Predicted effects of mutations in a minibinder against an ABM domain-containing protein from Bacillales

The target site posed a mixed chemical problem. Its center was a greasy surface on packed helices, lined with isoleucine, valine, leucine and phenylalanine but interrupted by asparagine and glutamine. One flank carried acidic side chains, another ended in a lysine and a tyrosine, and the flexible start of the chain lay across a further edge. A binder therefore had to bury nonpolar side chains while also answering charges and polar groups around them. Every structure and every outcome described here was computed; nothing was measured.

Target sequence: MMKLQVALFNWLQIHIVSEQRPDDGAAKETVQFFETILKEDHQLTSFEACLDGSDERYVITYWRDEEMSTEVFDREDAERLWQDIEANPKYNE

Starting minibinder sequence: SPALASILRAFKRVIEGLRAIARLFGRNDLYDELEEVLEEVDDEDGDYEEVMEEVREILDEMLRRDGDAFGSFFDYDEFLEVEEELREFLRRRR

The two are predicted to dock like this:
């Protein structure tokens, strides 16, 4: 079973890609897979991500029913997948 | 059997994850192969040893060609645990 912190980070990375490419069905399918892990394996009912006040870190707010928690990731780390895809045309063909 | 069903559900989750990642990295050929693998898992007469071999071959190809980016998304330890559970179940059936 994928640990929660790993699943949140993977979800965040793909979520950023999907936001930059709203018509990319492959990114959307991958987002849905990690959302299934979050919901089924970790019982999350909702989750969202936003940049913090410094714009240097992403804060994921997630809920298990009424219980709220947060996880924080460096922006550079979270956006690296998007940057790799943008820089490498083999992923855009 | 309830035990087999539980093991196969976990194995399908691994295969579905590999399939999504394959498409993300532009490997529609591997995506299509993994869809066929999933159909074999759902088949009442499915050959689960063949399924395990096919998944391992696809995984090895993805790790060889896209390993740095791919490896961060794929839970290889979970794959090994689930594969061993399936092998153990099949061994007991012989």
């Amino acid at each position: 079973m994928m640990k929660l912190q790993v699943a949140l980070f993977n979800w965040l990375q793909i979520h950023i890609v999907s936001e930059q490419r709203p018509d990319d069905g492959a990114a959307k399918e991958t987002v849905q897979f990690f959302e299934t892990i979050l919901k089924e394996d970790h019982q999350l009912t909702s989750f969202e991500a936003c940049l913090d006040g410094s714009d240097e870190r992403y804060v994921i707010t997630y809920w298990r029913d009424e219980e709220m928690s947060t996880e924080v990731f460096d922006r550079e780390d979270a956006e690296r997948l998007w940057q790799d895809i943008e820089a490498n045309p083999k992923y855009n063909e | 059997s309830p035990a087999l069903a539980s093991i196969l559900r976990a194995f399908k989750r691994v295969i579905e994850g590999l399939r999504a990642i394959a498409r993300l990295f532009g490997r529609n050929d591997l995506y299509d192969e993994l869809e066929e693998v999933l159909e074999e898992v759902d088949d009442e007469d499915g050959d689960y040893e063949e399924v395990m071999e096919e998944v391992r071959e696809i995984l090895d190809e993805m790790l060889r060609r896209d390993g740095d980016a791919f490896g961060s998304f794929f839970d290889y330890d979970e794959f090994l645990e689930v594969e061993e559970e399936l092998r153990e179940f099949l061994r007991r059936r012989r």

In the starting model, the binder's Phe73 filled the greasy center, packing on the target's Asn10, Gln13, Ile14, Phe34 and Leu81, while binder Leu24 packed on Ile14. Binder Arg13 formed salt bridges with the target's Glu40 and Asp41, and Arg23 formed one with Glu29. At the far edge, binder Phe25 packed on Tyr91 and Asp66 paired with Lys90. Binder Glu78 packed on Met1.

The first variant combined Arg13Ile and Phe25Ser, both in helix 1. The modeled complex suggested that this pair, versus the starting design, loosened binding to the target. Arg13 had bridged the target's Glu40 and Asp41, and Phe25 had packed on Tyr91; the new side chains could not be placed reliably. Isoleucine has no charge to offer two acids, a likely part of the loss, although the pair cannot be separated. The starting design stayed in place.

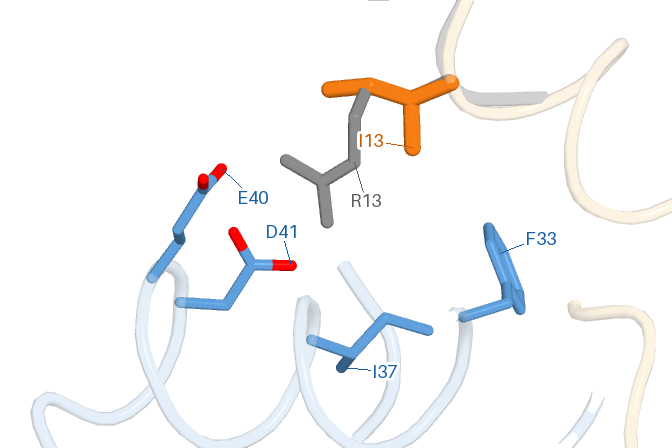
Arg13Ile, laid onto the earlier design's pose, with the old side chain in gray, the new one in orange and the target's Phe33, Ile37, Glu40 and Asp41 in blue. Each close-up shows one of several predicted models, with close polar atoms joined by dashes; only those that persist from model to model count as bonds in the text.

The next variant carried Phe25Tyr alone. The model suggested that this mutation left affinity for the target lower than before. Phe25 had packed on the target's Tyr91, and the position of Tyr25 was not predicted with confidence. The only chemical difference is an added hydroxyl, so the extra polarity was probably unwelcome here. Phe25 was kept.

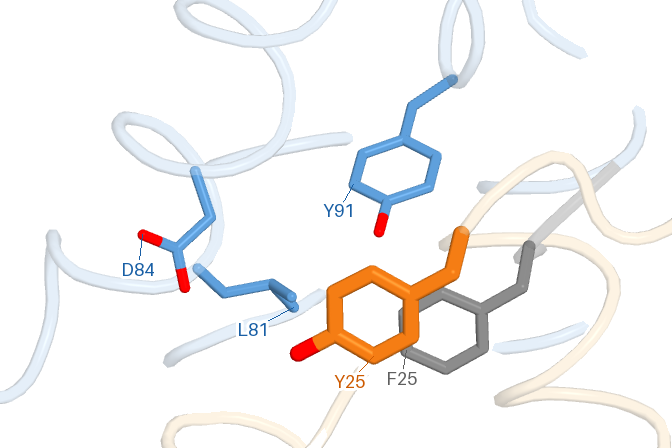
Phe25Tyr near the target's Leu81, Asp84 and Tyr91.

Arg13Asn was then paired with Ser72Pro, in helix 3. The prediction rendered the binder less sticky toward the target than the best design so far. Arg13 again gave up its salt bridges to Glu40 and Asp41, while Ser72 had only grazed the target's Asn10. No trustworthy contacts emerged for either replacement. Asparagine is polar but uncharged, which may explain some of the loss, with proline's share unknown. The variant was set aside.

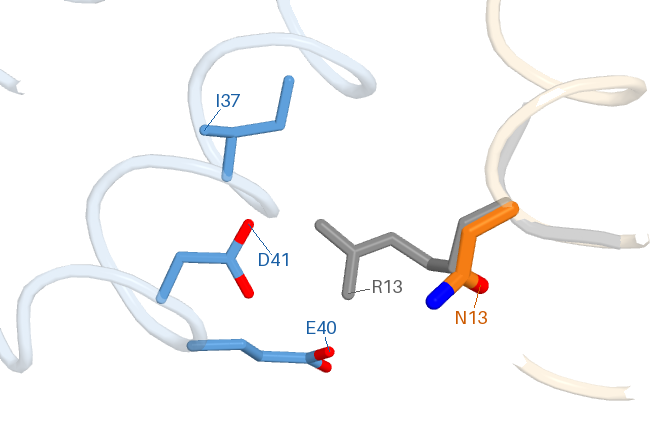
Arg13Asn, laid onto the earlier design's pose, near the target's Ile37, Glu40 and Asp41.

Another variant joined four mutations: Ser6Leu in helix 1, and Arg56Glu, Gly71Leu and Ser72Ala in helix 3. The modeled complex suggested that the set loosened binding to the target. Ser6, Arg56 and Gly71 had made no lasting contact with the target, and Ser72 only a slight one with Asn10. The model was unsure of the new arrangement, and the earlier contacts do not explain the result. None of the four was carried forward.

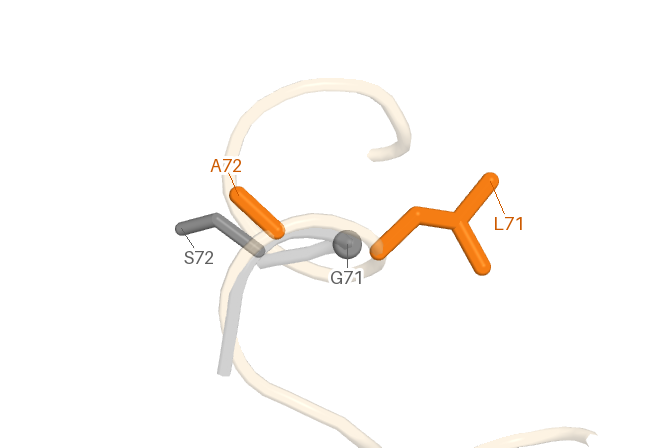
Ser72Ala and Gly71Leu, laid onto the earlier design's pose, with no target residue close enough to be drawn.

Glu78Arg, in helix 4, was tested alone. The model suggested that it left affinity for the target about where it was. Glu78 had packed on the target's Met1, whereas Arg78 held no lasting contact. Elsewhere, the Arg13 side chain gained a hydrogen bond to the backbone of Thr36, the backbone of Ser72 gained one to Asn10, and Ala20 stopped packing on Thr30. These small shifts may have offset one another. The best design so far kept Glu78.

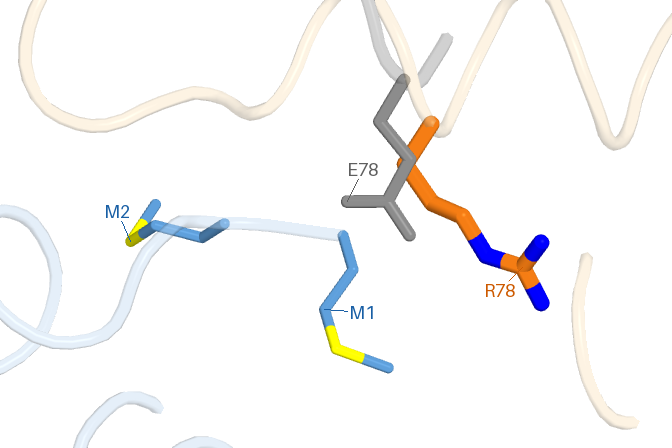
Glu78Arg near the target's Met1 and Met2.

Asp66Leu, in helix 3, was also a single mutation. The prediction rendered the binder about as sticky toward the target as before. The salt bridge from Asp66 to the target's Lys90 vanished, and Leu66 merely skimmed Tyr91, while Arg13 began to pack on Phe33. That bridge therefore seemed to add little in this context. Asp66 was retained.

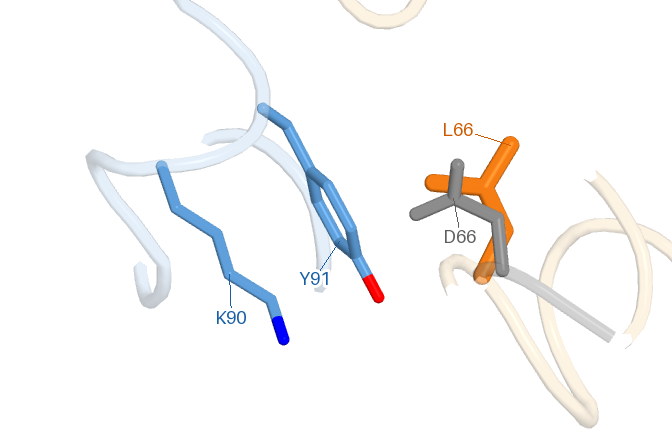
Asp66Leu near the target's Lys90 and Tyr91.

Four mutations came together next: Arg19Glu, Phe25Asp, Tyr31Phe and Phe73Tyr. The modeled complex suggested that they loosened binding to the target. Arg19 had no steady partner, but Phe25 had packed on Tyr91, Tyr31 had hydrogen-bonded to Glu29 and packed on it, and Phe73 had filled the center formed by Asn10, Gln13, Ile14, Phe34 and Leu81. The replacements had no dependable placement. Asp25 put a charge where an aromatic ring had met Tyr91, one plausible cause among four. The set was dropped.

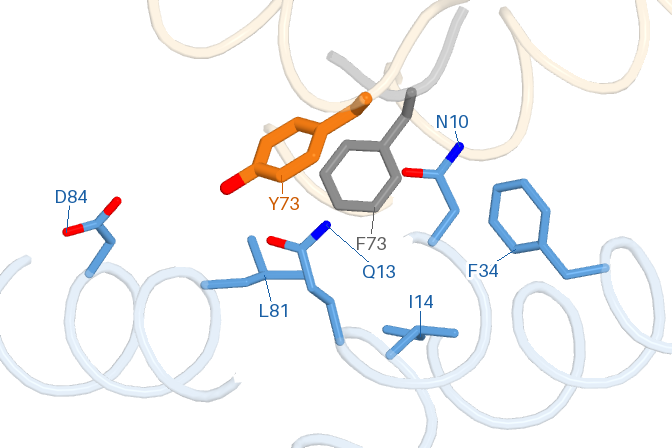
Phe73Tyr near the target's Asn10, Gln13, Ile14, Phe34, Leu81 and Asp84.

The same two contact regions were altered by Tyr31Leu with Phe73Glu. The model suggested that this pair left affinity for the target lower than before. Leu31 could not form the hydrogen bond that the Tyr31 side chain had made to Glu29, and Glu73 replaced the phenylalanine packed among Ile14, Phe34 and Leu81. The resulting contacts remained uncertain. A negative charge among nonpolar side chains is a likely contributor, though Tyr31Leu may have mattered too. The best design so far was unchanged.

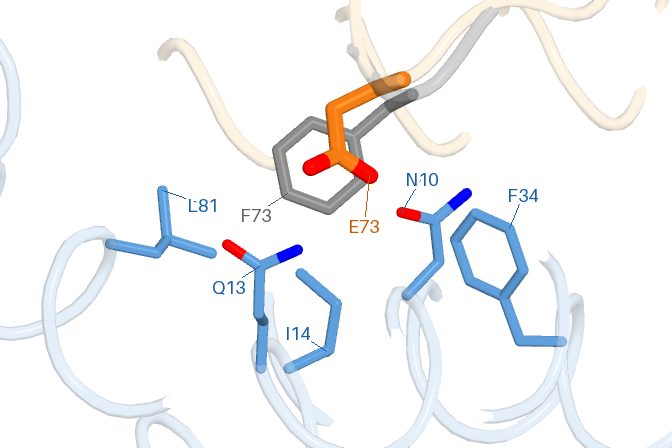
Phe73Glu, laid onto the earlier design's pose, near the target's Asn10, Gln13, Ile14, Phe34 and Leu81.

Leu24Tyr, in helix 1, was made alone. The prediction rendered the binder less sticky toward the target. Leu24 had packed on the target's Ile14, in a neighborhood that includes Ala26 and Ala27; Tyr24 had no clear resting place in the model. Its polar hydroxyl was probably a poor match for these nonpolar neighbors. Leu24 remained.

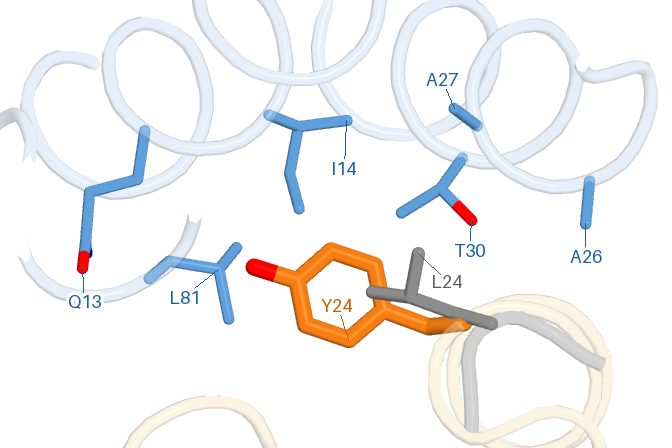
Leu24Tyr, laid onto the earlier design's pose, near the target's Gln13, Ile14, Ala26, Ala27, Thr30 and Leu81.

Position 78 was revisited with Glu78Asn alone. The modeled complex suggested that this mutation, versus the best design so far, tightened binding to the target by a large margin. Glu78 had only packed on Met1; Asn78 still did so, and its side chain also hydrogen-bonded to the Met1 backbone. Asp66 now packed on Tyr91 and Asp75 on Met2. A neutral, polar amide seemed to suit the exposed backbone at the start of the target chain. Asn78 was carried forward.

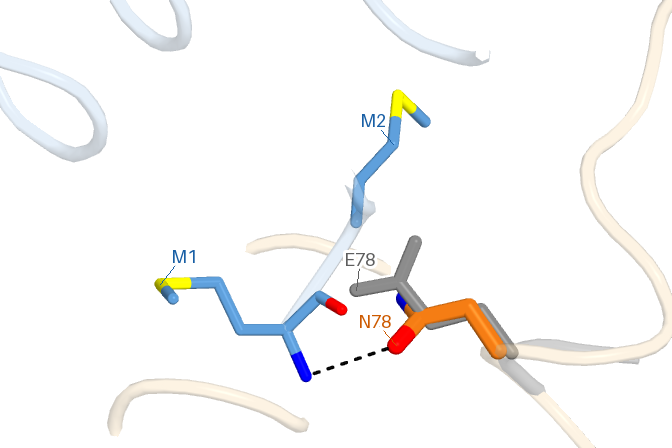
Glu78Asn near the target's Met1 and Met2, with the old binder laid onto the new pose.

On that background, Ser72Ala was combined with Phe73Leu. The model suggested that the pair left affinity for the target higher than before. Ser72 had barely met Gln13, whereas the backbone of Ala72 hydrogen-bonded to it. Leu73 kept its backbone hydrogen bond to Asn10 and its packing on Asn10, Ile14, Phe34 and Leu81, but gave up contacts with Gln13 and Thr30. The Asn78 side chain added a hydrogen bond to the Met2 backbone. Leucine kept the center nonpolar with less bulk, which may have helped, but the two mutations were not tested apart. Both were carried forward.

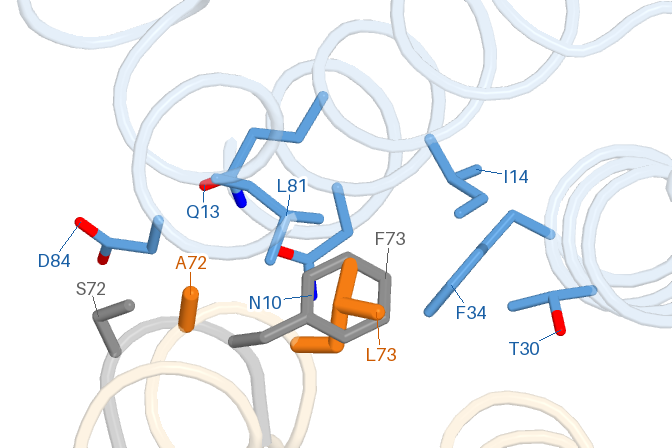
Phe73Leu and Ser72Ala near the target's Asn10, Gln13, Ile14, Thr30, Phe34, Leu81 and Asp84.

The next variant joined Tyr31Glu, Asp66Asn, Ala72Pro and Asp75Glu. The prediction rendered the binder far less sticky toward the target. Tyr31 no longer had a steady contact to lose. Asp66, however, had bridged Lys90 and both hydrogen-bonded to and packed on Tyr91, the Ala72 backbone had bonded to Gln13, and Asp75 had packed on Met2 and Val6. None of the new contacts could be relied on. Proline restricts the backbone and may have disturbed the pairing at position 72, but the four effects are entangled. All were rejected.

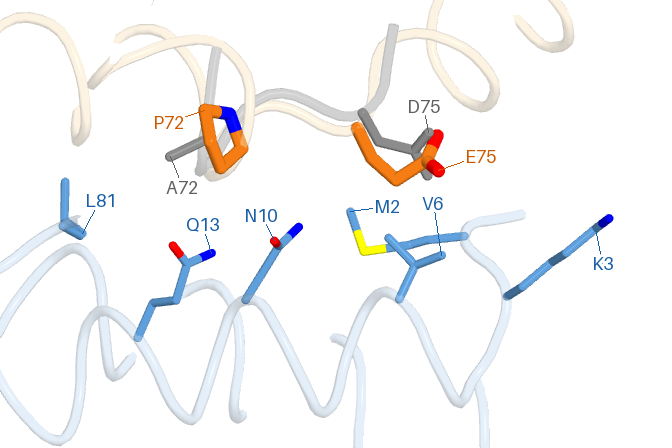
Asp75Glu and Ala72Pro near the target's Met2, Lys3, Val6, Asn10, Gln13 and Leu81.

Ala69Gln and Asn78His were then introduced together. The modeled complex suggested that they loosened binding to the target. Gln69 packed on Asp84 and Tyr91, which Ala69 had hardly reached in the case of Tyr91 and not at all in the case of Asp84. His78 still packed on Met1 and Met2 and bonded to the Met1 backbone, but lost the bond to the Met2 backbone. Arg13 also gained packing on Phe33. That single lost bond may have counted, yet the contacts as a whole do not account for the decline. Ala69 and Asn78 stayed.

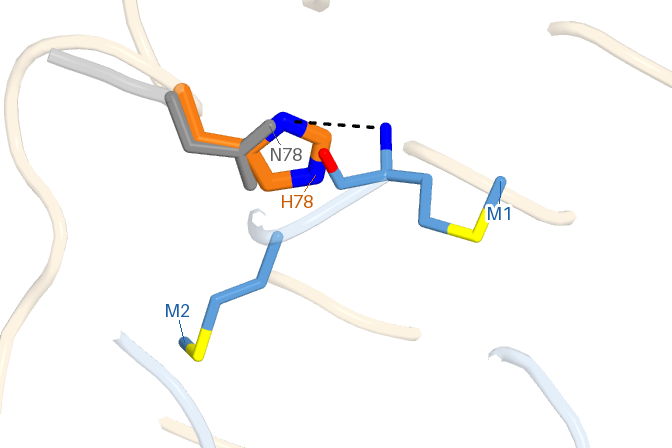
Asn78His near the target's Met1 and Met2.

Four mutations followed in helices 1 and 2: Ala20Gln, Arg23Lys, Leu24Phe and Asn28Pro. The model suggested that the set left affinity for the target higher than before. Phe24 widened the packing of Leu24 on Ile14 and Ala27 to include Val17, Ala26 and Ile85. The Gln20 backbone bonded to Thr30 and its side chain packed on Phe33, both only lightly touched by Ala20. Lys23 kept the salt bridge to Glu29 without packing on Ala26, and position 28 stayed out of contact. Some contacts were lost: Phe25 with Ile85, Leu73 with Asn10, and Asn78 with the Met2 backbone. The larger nonpolar ring at position 24 probably helped, although it was not isolated. All four were carried forward.

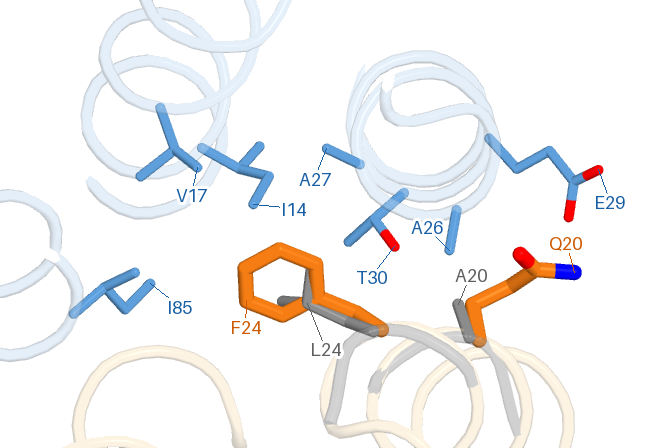
Leu24Phe and Ala20Gln near the target's Ile14, Val17, Ala26, Ala27, Glu29, Thr30 and Ile85.

Gly17Thr was paired with Arg65Ala. The prediction rendered the binder about as sticky toward the target as the best design so far. Thr17 packed on Phe33 and Phe34, where Gly17 had only brushed Phe33, and the hydrogen bond from position 65 to Lys90 survived because it came from the backbone. Gln20 exchanged its backbone bond to Thr30 for a side-chain bond and packing there, and Lys23 packed on Glu29. Against this, Arg13 lost Ile37 and Phe24 lost Ala26. Gains and losses may have balanced. Neither mutation was adopted.

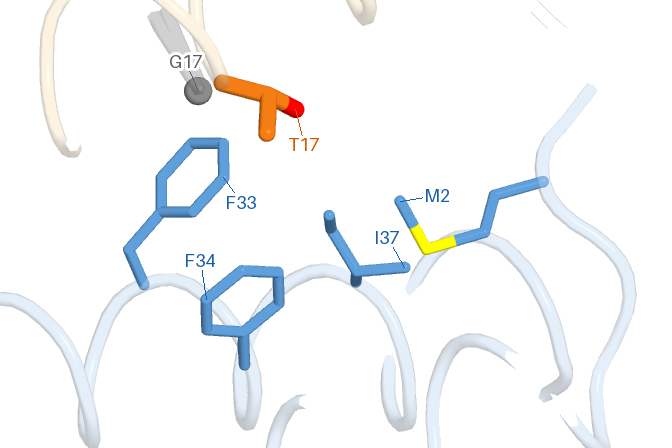
Gly17Thr near the target's Met2, Phe33, Phe34 and Ile37.

A broader set joined Glu16Val, Gly17Ile, Ala72Thr and Leu73Trp. The modeled complex suggested that it loosened binding to the target by a large margin. Ile17 reached Met2, Phe33, Phe34 and Ile37, Val16 kept the packing on Phe33, and Trp73 covered more of the center than Leu73. Yet the backbone bonds from positions 72 and 73 to Gln13 and Asn10 disappeared; Thr72 met Arg80 and Asp84 instead, and the Trp73 side chain bonded to the Asn10 backbone. Arg13 also lost Ile37, and Asp75 lost Met2. Tryptophan's size may have been excessive, but no single mutation can be blamed. The set was discarded.

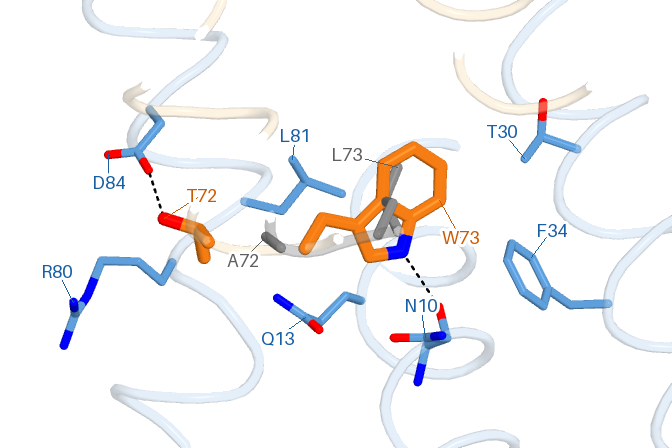
Leu73Trp and Ala72Thr near the target's Asn10, Gln13, Thr30, Phe34, Arg80, Leu81 and Asp84.

Asp66His was tested with Ala69Pro. The model suggested that the pair left affinity for the target about where it was. His66 lost the salt bridge to Lys90 but kept the hydrogen bond to Tyr91 and the packing on it. Pro69, like Ala69, made only faint contacts nearby. The preserved contact with Tyr91 may have compensated for the missing charge pair. The best design so far kept Asp66 and Ala69.

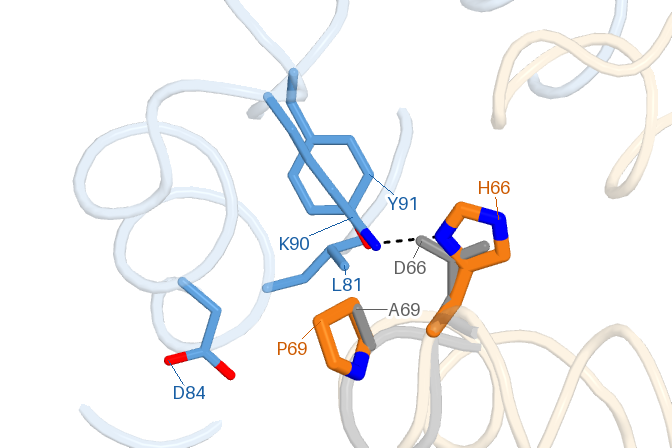
Asp66His and Ala69Pro near the target's Leu81, Asp84, Lys90 and Tyr91.

Arg13Ala, made alone, removed the long charged side chain outright. The prediction rendered the binder less sticky toward the target. Arg13 had packed on Ile37 and bridged Glu40 and Asp41; Ala13 held nothing steadily. Gln20 gained side-chain contacts with Glu29 and Thr30, but its backbone bond to Thr30, the packing of Glu16 on Phe33 and that of Phe24 on Ala26 were lost. With no charge to meet the two acids, the loss was understandable. Arg13 was kept.

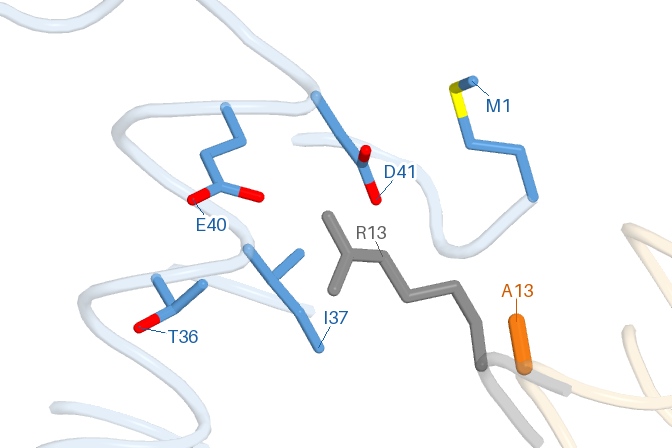
Arg13Ala near the target's Met1, Thr36, Ile37, Glu40 and Asp41.

The overall best design was therefore the one carrying Ala20Gln, Arg23Lys, Leu24Phe, Asn28Pro, Ser72Ala, Phe73Leu and Glu78Asn. It was predicted to bind far better than the starting design, through a confidently modeled interface.

Final minibinder sequence: SPALASILRAFKRVIEGLRQIAKFFGRPDLYDELEEVLEEVDDEDGDYEEVMEEVREILDEMLRRDGDAFGALFDYDNFLEVEEELREFLRRRR

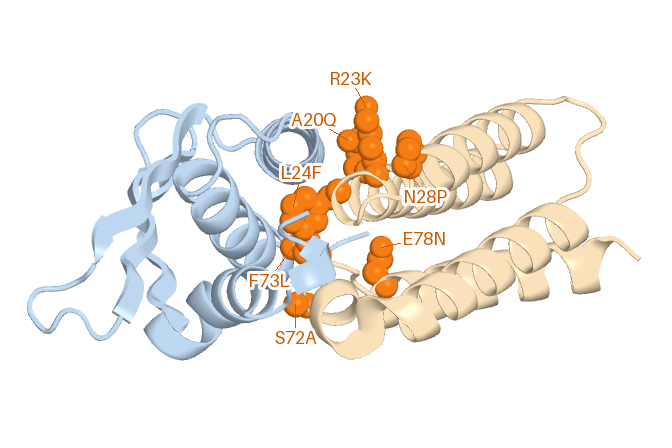
The whole final complex, with the target in pale blue, the binder in pale orange and the side chains that differ from the start as orange spheres.

Taken together, the predictions favored a nonpolar core with specific polar contacts at its edges. At position 24, a nonpolar side chain facing the target's Ile14 and Ala27 was preferred: phenylalanine arrived in an improved set, while tyrosine alone was worse. Position 73 favored leucine against Ile14, Phe34 and Leu81; variants with tyrosine, glutamate or tryptophan there all fell back, though always alongside other mutations. Position 25 favored phenylalanine against Tyr91, since even an added hydroxyl was costly.

At the edges, position 13 called for arginine opposite Glu40 and Asp41, as the alanine variant showed most directly. Position 23 kept a positive charge near Glu29 throughout, so its need for one was never tested. Position 78 favored asparagine, whose side chain could bond to the backbone of Met1; arginine gave no gain over the original glutamate, and histidine appeared only in a weaker pair. Position 72 seemed best kept small, with its backbone free to bond to Gln13, because proline and threonine occurred only in losing sets.

Other positions looked more forgiving. Asp66 could become leucine with little predicted change, or histidine alongside Ala69Pro, and position 65 contributed through its backbone. The predictions advised against placing polar or charged groups in the greasy center, removing the charge at position 13, or judging a variant by how much surface it covers: the set with isoleucine at 17 and tryptophan at 73 touched more of the target at those positions and was still predicted to be far worse.